Scientist: A lone tryptophan ends the chain of our target, a bacterial 10 kDa chaperonin, and forms part of the site in question.

The target is: MLEGKKILPNKILVKRVIIKKDRTDSGIIIPDMAEEVTFVGEVILVGDVPAKLQEPIKIGDRVMYPPRAFQKVRVDDIDYALLNYTDVLLFW

The starting nanobody is: QVQLVESGGGLVQAGGSLRLSCAASGFTVSGNVMHWYRQAPGKEREWVAAISVVFGNTHYADSVKGRFTISRDNAKNTVYLQMNSLKPEDTAVYYCNVLVVRRGDYVDDYWGQGTQVTVSS

Structure prediction before any mutation:
């Protein structure tokens, strides 16, 4: 249970989500979705918002992030990823 | 139609440099996550570098960190990979890739046809 928990400024806590593919036309076989390329997560907690963002990252947003740019955080037997804002590739 | 066209590959001696280009059409490089990948003969494709949308931050595989630089030119809608201090183990076909977010959790990937880089000892 993360209710009432806080994280430091410039950090976000995410839970990894499964990427859904609409199409791929490269003809190249993509490794398993758990591969090293790019992860997508749902934002669960957000530290203080960086002044540089026109629109802040919010709880419930999706973020793309590199698989090696996070610290694993385990709470109540659930694994989360703790990221710096600067490691977010894209959010929506 | 999304297209990615890589260029700039060739034969180079170890220690040398090359700059690869990825010309994009059908989307903007500034609004999408751009990657470089490579595939050596008989090996699996491996990730090399990425440039983010949110701050323009760059990320690299450990094997190329300090030697390769990804960048973009938004006016030309082009992404570059500057490769310095090249080694024979950098020999591979280099691919440009874009991830396009469609709806909610839907993500499509698009790939170029690749450009060959050969590093001789």
């Amino acid at each position: 249970m993360l209710e009432g928990k806080k994280i430091l400024p410039n950090k976000i806590l995410v839970k990894r989500v499964i990427i859904k593919k609409d199409r791929t036309d490269s003809g190249i076989i993509i490794p398993d979705m758990a591969e090293e390329v790019t992860f997508v997560g749902e934002v669960i907690l957000v530290g203080d918002v960086p002044a540089k963002l026109q629109e802040p990252i919010k709880i419930g947003d999706r973020v793309m992030y590199p698989p090696r740019a996070f610290q694993k955080v385990r709470v109540d037997d659930i694994d989360y990823a703790l990221l710096n804002y600067t490691d977010v590739l894209l959010f929506w | 139609q999304v297209q990615l066209v890589e260029s700039g590959g060739g034969l180079v001696q170890a220690g040398g440099s090359l700059r690869l280009s990825c010309a994009a059409s059908g989307f903007t490089v500034s609004g999408n996550v751009m990657h470089w990948y490579r595939q050596a003969p008989g090996k699996e494709r491996e990730w090399v570098a990425a440039i983010s949308v949110v701050f323009g931050n760059t990320h690299y595989a450990d094997s190329v960190k300090g030697r390769f630089t990804i960048s973009r030119d938004n006016a030309k809608n082009t992404v570059y990979l500057q490769m310095n201090s090249l080694k024979p183990e950098d020999t591979a076909v280099y691919y440009c890739n874009v991830l396009v977010v469609r709806r909610g959790d839907y993500v499509d990937d698009y790939w170029g046809q690749g450009t060959q880089v050969t590093v001789s000892s």

Colleague: All structures and binding outcomes here are computed, and none has been measured. Numbering is sequential, not by antibody convention. Each mutant is built on and compared with the best design so far, the reference.

Scientist: Is the nanobody with S52F in CDR2 and R103Y in CDR3 a tighter or looser binder?

Colleague: Looser, by prediction, so the start remains the reference. Both mutations add aromatic rings, but neither design has a reliable pose to explain the result.

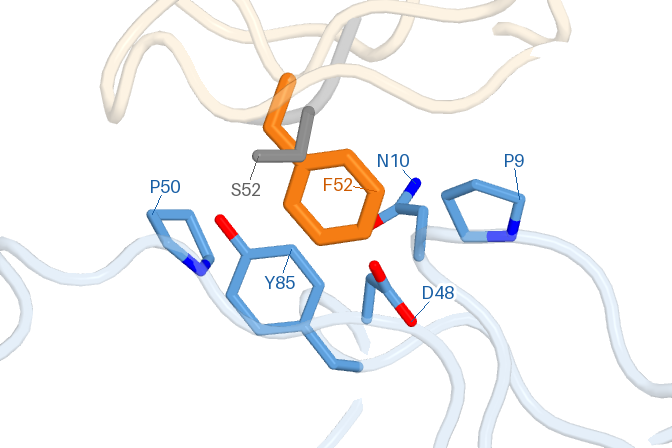
S52F near target N10, P50 and Y85, with the old binder laid onto the new pose, the old side chain gray, the new orange and target residues blue. In every panel, a dashed line is a polar contact in that particular model; a bond that most other predictions lack is treated as absent in the text.

Scientist: Does G104R in CDR3 enhance binding?

Colleague: Yes, predicted binding improves, making this the reference. A credible pose appears, with R104 hydrogen-bonding to the backbone of target G60 and, through its own backbone, to target W92. It also lies against target R62, so these contacts seem to outweigh the repulsion between like charges.

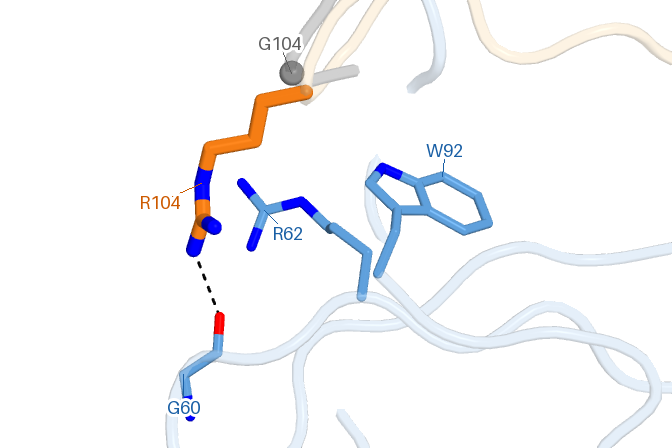
G104R with target G60, R62 and W92.

Scientist: Is the mutant with N57L in CDR2 and V107I in CDR3 stronger or weaker?

Colleague: Neither; it is predicted about on par and isn't kept. L57 trades a hydrogen bond to target T86's backbone for packing. The larger I107 keeps its contacts with target I19 and K20 and reaches W92, without evident net benefit.

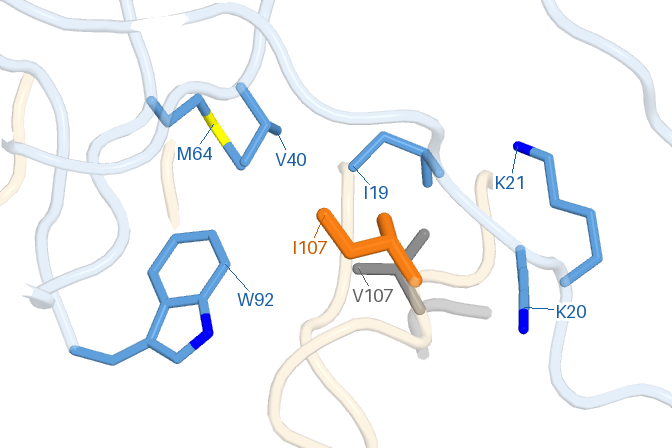
V107I among target I19, K20, M64 and W92.

Scientist: Do F55L in CDR2 and D109F in CDR3 make binding worse?

Colleague: No, it is modelled as roughly equivalent, and the reference stays. Leucine covers target L53, Y85 and T86 as phenylalanine does. F109 gives up a salt bridge to target K21 and meets A34. New contacts elsewhere, including a salt bridge from binder D62 to target R68, may compensate.

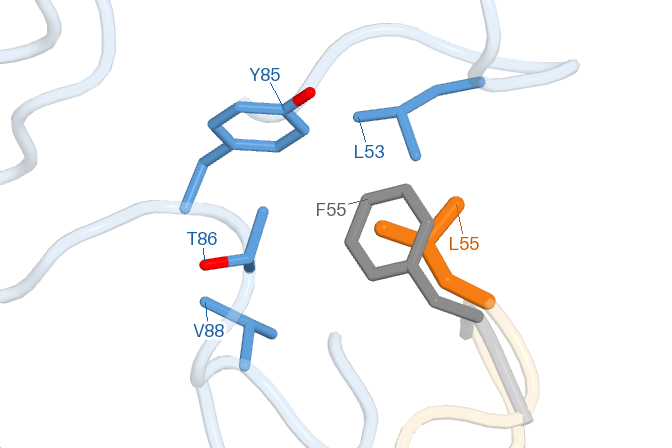
F55L beside target L53, Y85 and T86.

Scientist: Suppose Y106Q goes into CDR3. Is binding predicted to drop?

Colleague: No, it is expected to stay about level, so the reference stands. Tyrosine rests against target K20 and D22, while glutamine only grazes them, suggesting that the ring contributes little.

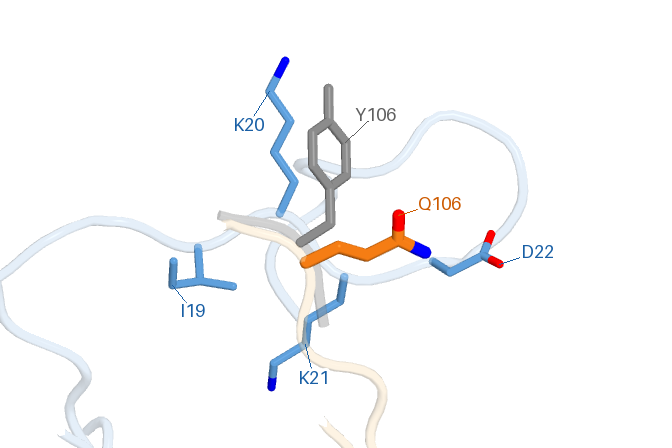
Y106Q near target I19, K20 and D22.

Scientist: Does the mutant with V101F, Y106W and D109T, all in CDR3, hold on more tightly?

Colleague: Seemingly not; its predicted grip loosens, and none of the three is kept. In the reference, V101 touches target W92, Y106 lies against target K20 and D22, and D109 forms a salt bridge to target K21. The larger rings may crowd the loop, and threonine lacks the charge for that bridge, but without a reliable pose the cause stays open.

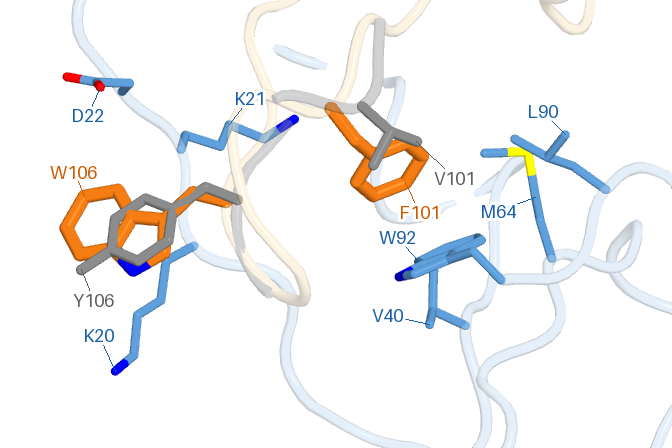
Y106W and V101F near target K20, D22 and W92.

Scientist: Is the CDR2 mutant V54L a tighter or looser binder?

Colleague: Neither; its predicted affinity roughly matches the reference, and valine remains. V54 touches target V88 through F91 and pairs backbones with L89. The longer leucine retains only F91, though a new hydrogen bond from binder H35 to target T38 may offset that.

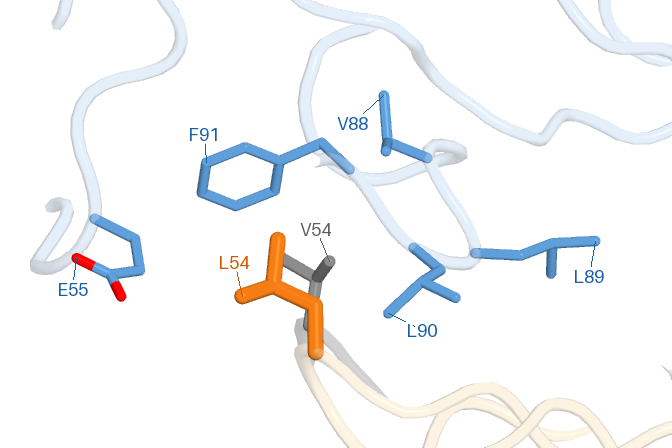
V54L alongside target V88, L89, L90 and F91.

Scientist: Do F55Y and V107G enhance binding?

Colleague: No, they greatly reduce predicted binding and leave no dependable pose, so both are dropped. Tyrosine adds a hydroxyl where F55 meets target L53, Y85 and T86. Glycine removes the side chain touching target I19 and may loosen backbone pairing with K20. Either could be responsible.

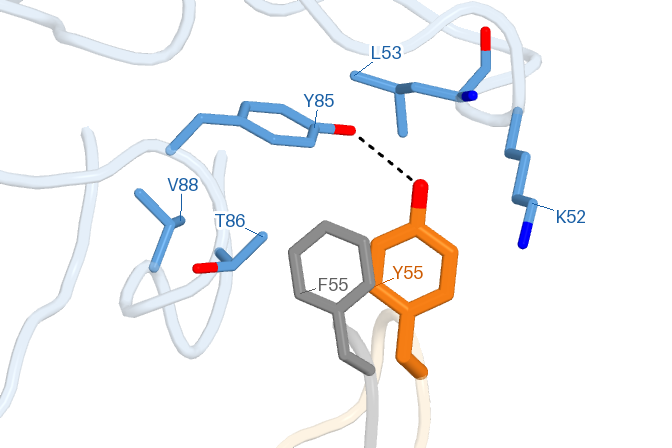
F55Y near target L53, Y85 and T86.

Scientist: Is the mutant with H35E in CDR1 and R103G in CDR3 stronger or weaker than the reference?

Colleague: Stronger, as computed, and both mutations are carried forward. H35 has no steady partner, whereas E35 hydrogen-bonds to target T38, whose hydroxyl suits a carboxylate. R103 only brushes target D22 and W92, while the flexible G103 makes a backbone hydrogen bond to W92. This mutant doesn't separate their contributions.

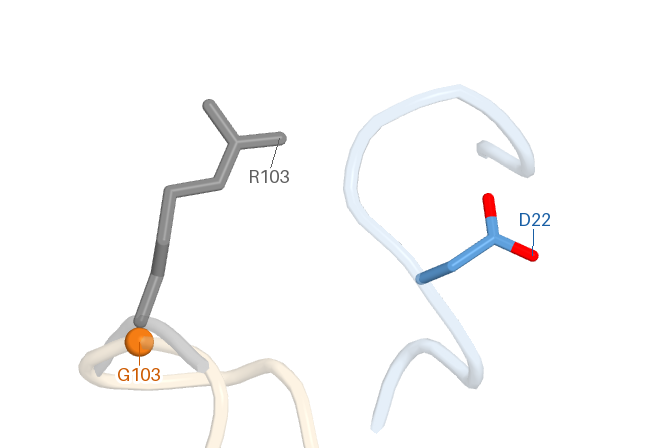
R103G with target D22.

Scientist: Is the CDR3 mutant D105Y worse at binding?

Colleague: No, it is about equivalent, as modelled, so aspartate stays. Packing against target R62 replaces a salt bridge to it, perhaps an even exchange, and backbone pairing with target K20 persists. Binder R104 swaps its bond to target G60 for one to R62.

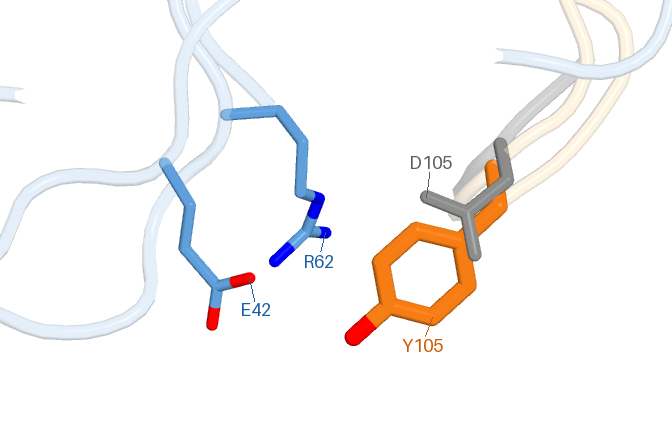
D105Y with target E42 and R62.

Scientist: Assume S52G and Y106Q come together. Is binding predicted to drop?

Colleague: No, it is predicted to rise, and this mutant becomes the reference. G52 largely withdraws from target L89. Q106 hydrogen-bonds to target D22, replacing tyrosine's broader packing, and the binder framework gains contacts with target D32 and M33. Y106Q alone is neutral in the earlier background, so glycine may help the binder settle, though the mutations could cooperate.

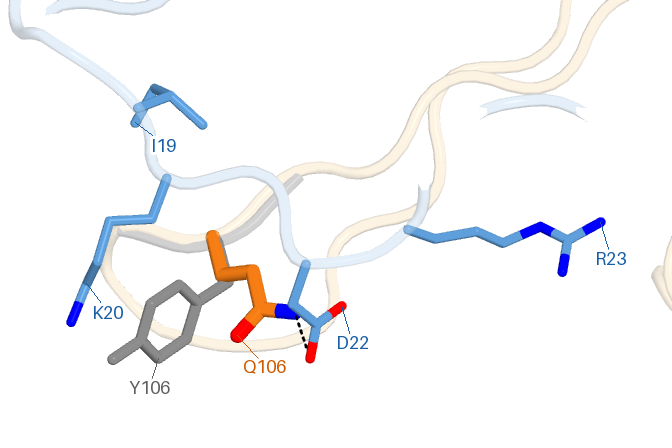
Y106Q beside target K20, D22 and R23.

Scientist: Does the mutant with G31S in CDR1, F55P and D109V hold on more tightly?

Colleague: Seemingly yes, by prediction, and all three are kept. Position 31 makes no stable contact either way, and P55 gives up target L53, Y85 and T86. V109 loses the salt bridge to target K21 but lies against K20 and K21 and pairs backbones with K21 and R23. Binder V107 also gains backbone pairing with target I19. Valine's preference for extended strands may explain this, although no mutation is isolated.

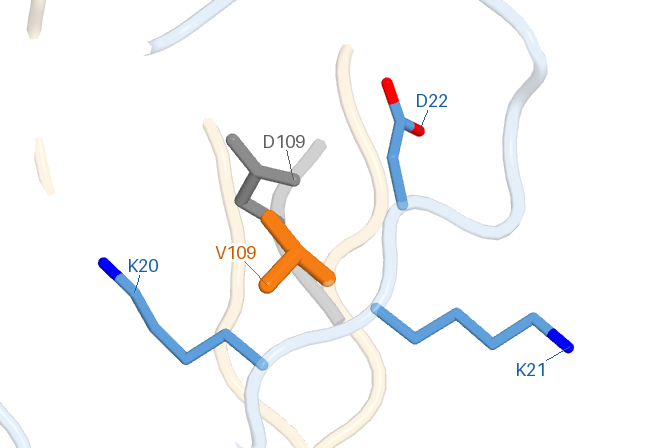
D109V against target K20, K21 and D22.

Scientist: Is binding tighter or looser with E35H, Q106I and V109Q?

Colleague: Far looser, as modelled, and the reference stays. H35 loses the hydrogen bond to target T38. Q109 bonds to that threonine instead, but abandons backbone pairing with target K21 and R23. Position 106 makes little contact either way. The blame could be shared.

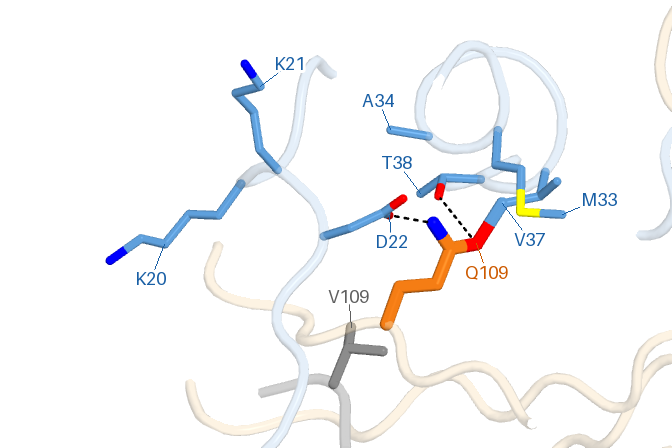
V109Q among target K20, K21 and T38.

Scientist: Does E35H alone enhance binding?

Colleague: No, it sharply reduces predicted binding, so glutamate stays. Histidine loses target T38 and only skims P67 and L89, while binder V107 loses its backbone pairing with target I19. This isolates E35 as important, plausibly because its hydrogen bond holds the wider interface in position.

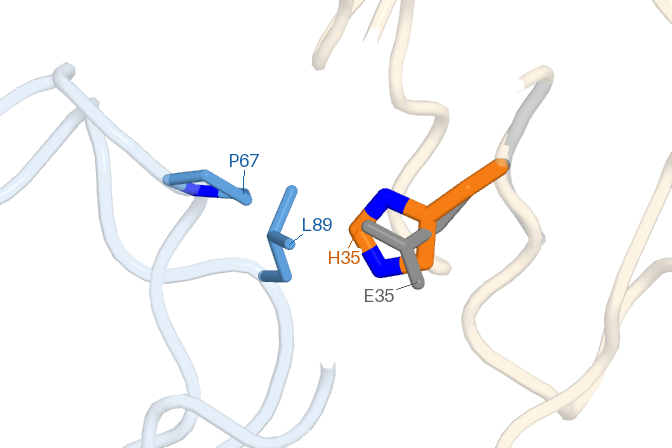
E35H near target P67 and L89, with the old binder laid onto the new pose.

Scientist: Do the CDR3 mutations L99I, R104G and D105E make a stronger or weaker binder?

Colleague: A much weaker one, by prediction, so they are discarded. I99 still touches target T38 and M64. G104 loses the bond to target G60, and E105 keeps the salt bridge to target R62 but leaves I19. Binder G103 and V107 lose backbone bonds too, suggesting a disturbed loop without identifying one culprit.

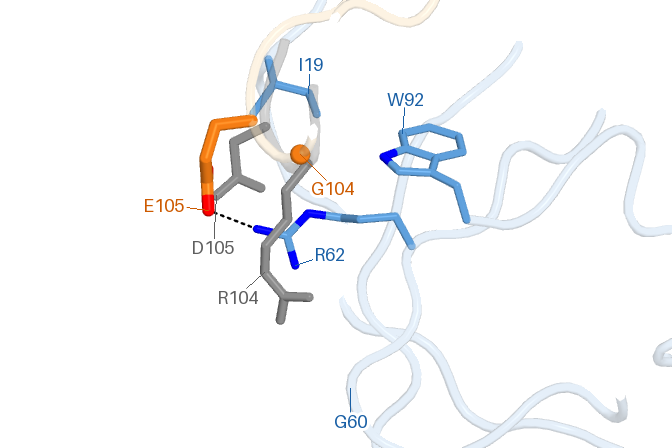
R104G and D105E with target I19, G60, R62 and W92.

Scientist: Is L99T worse at binding than the reference?

Colleague: Yes, far worse, as computed, so leucine remains. The shorter, more polar threonine keeps target M64 but loses T38, and binder E35's hydrogen bond to T38 goes too. Leucine may supply the reach and shape that support this bond.

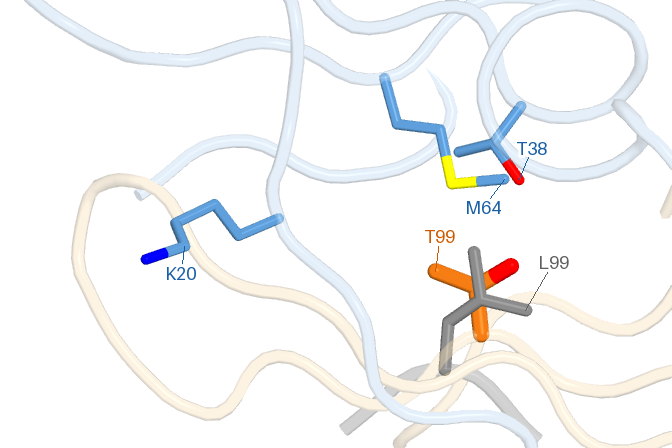
L99T near target K20, T38 and M64.

Scientist: Suppose G52S and V107D are introduced. Is binding predicted to drop?

Colleague: Yes, a steep drop is predicted, with no trustworthy pose, and the mutant isn't kept. G52 scarcely meets target L89, and earlier references accommodate serine there. V107 nestles against target I19, K20, M64 and W92, so a charge in that largely nonpolar patch is the likelier cause.

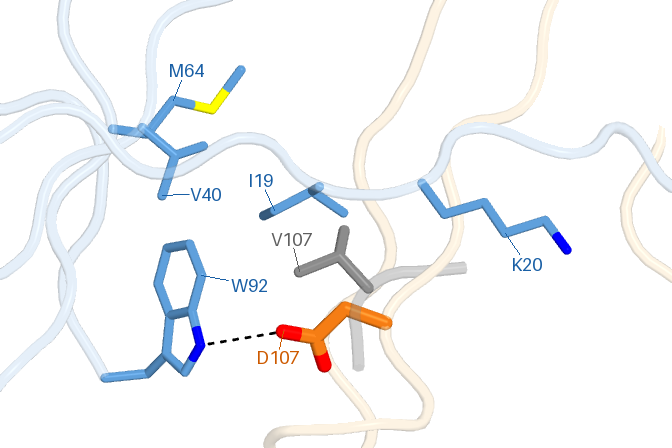
V107D among target I19, V40, M64 and W92.

Scientist: Does the mutant with G52D and V109T hold on more tightly?

Colleague: Seemingly not; its modelled grip loosens greatly, and the reference stands. Aspartate could put a charge beside target L89, while threonine adds polarity where valine lies along target K20 and K21. The pose is too uncertain to distinguish these explanations.

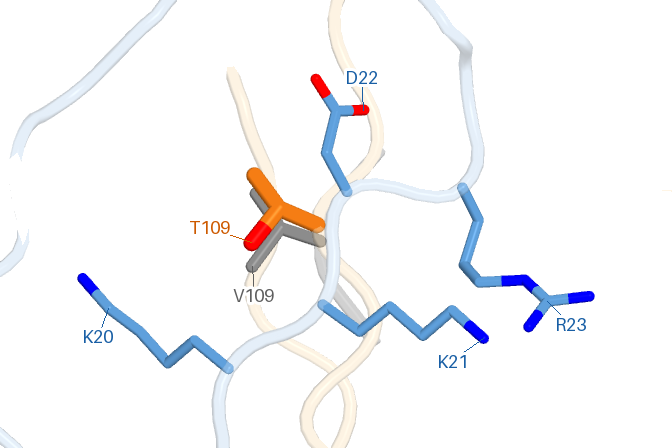
V109T near target K20, K21 and R23, with the mutant laid onto the earlier design's pose.

Scientist: Which design comes out best overall?

Colleague: The one carrying G31S, H35E, S52G, F55P, R103G, G104R, Y106Q and D109V, which has a confidently modelled interface and is predicted to bind far better than the start.

Its sequence is: QVQLVESGGGLVQAGGSLRLSCAASGFTVSSNVMEWYRQAPGKEREWVAAIGVVPGNTHYADSVKGRFTISRDNAKNTVYLQMNSLKPEDTAVYYCNVLVVRGRDQVDVYWGQGTQVTVSS

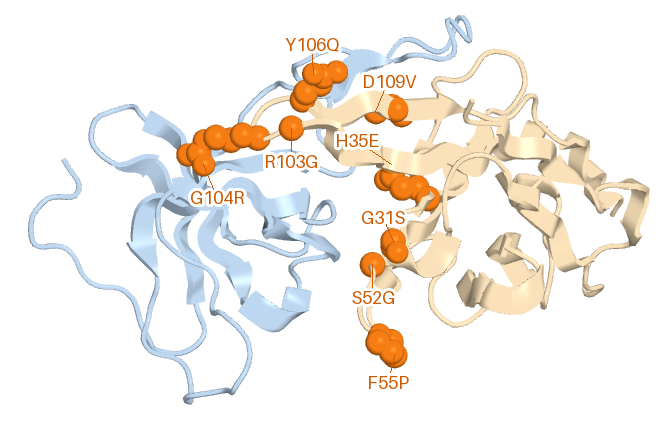
The whole final complex, with the target pale blue, the binder pale orange and side chains that differ from the start as orange spheres.

Scientist: So what does this target want from a binder?

Colleague: The predictions favor a CDR3 that pairs backbones with target I19, K21 and R23, using nonpolar, strand-forming side chains such as valine at 107 and 109. They favor glutamate at 35 and leucine at 99, both meeting target T38, and glycine at 103 with arginine at 104 around target W92 and G60. In support, binder V33 and V53 cover target L89 and L90, while framework residues Y37, R45, Y95 and W111 gather around target I28 and I30.

Binder positions 55 and 106 appear more forgiving, and 52 seems best kept small. The clearest things to avoid are histidine at 35 and threonine at 99. Glycine or charge at 107, polar replacements for V109, and bulk or charge at 52 also look unfavorable, though that evidence comes from combined mutations.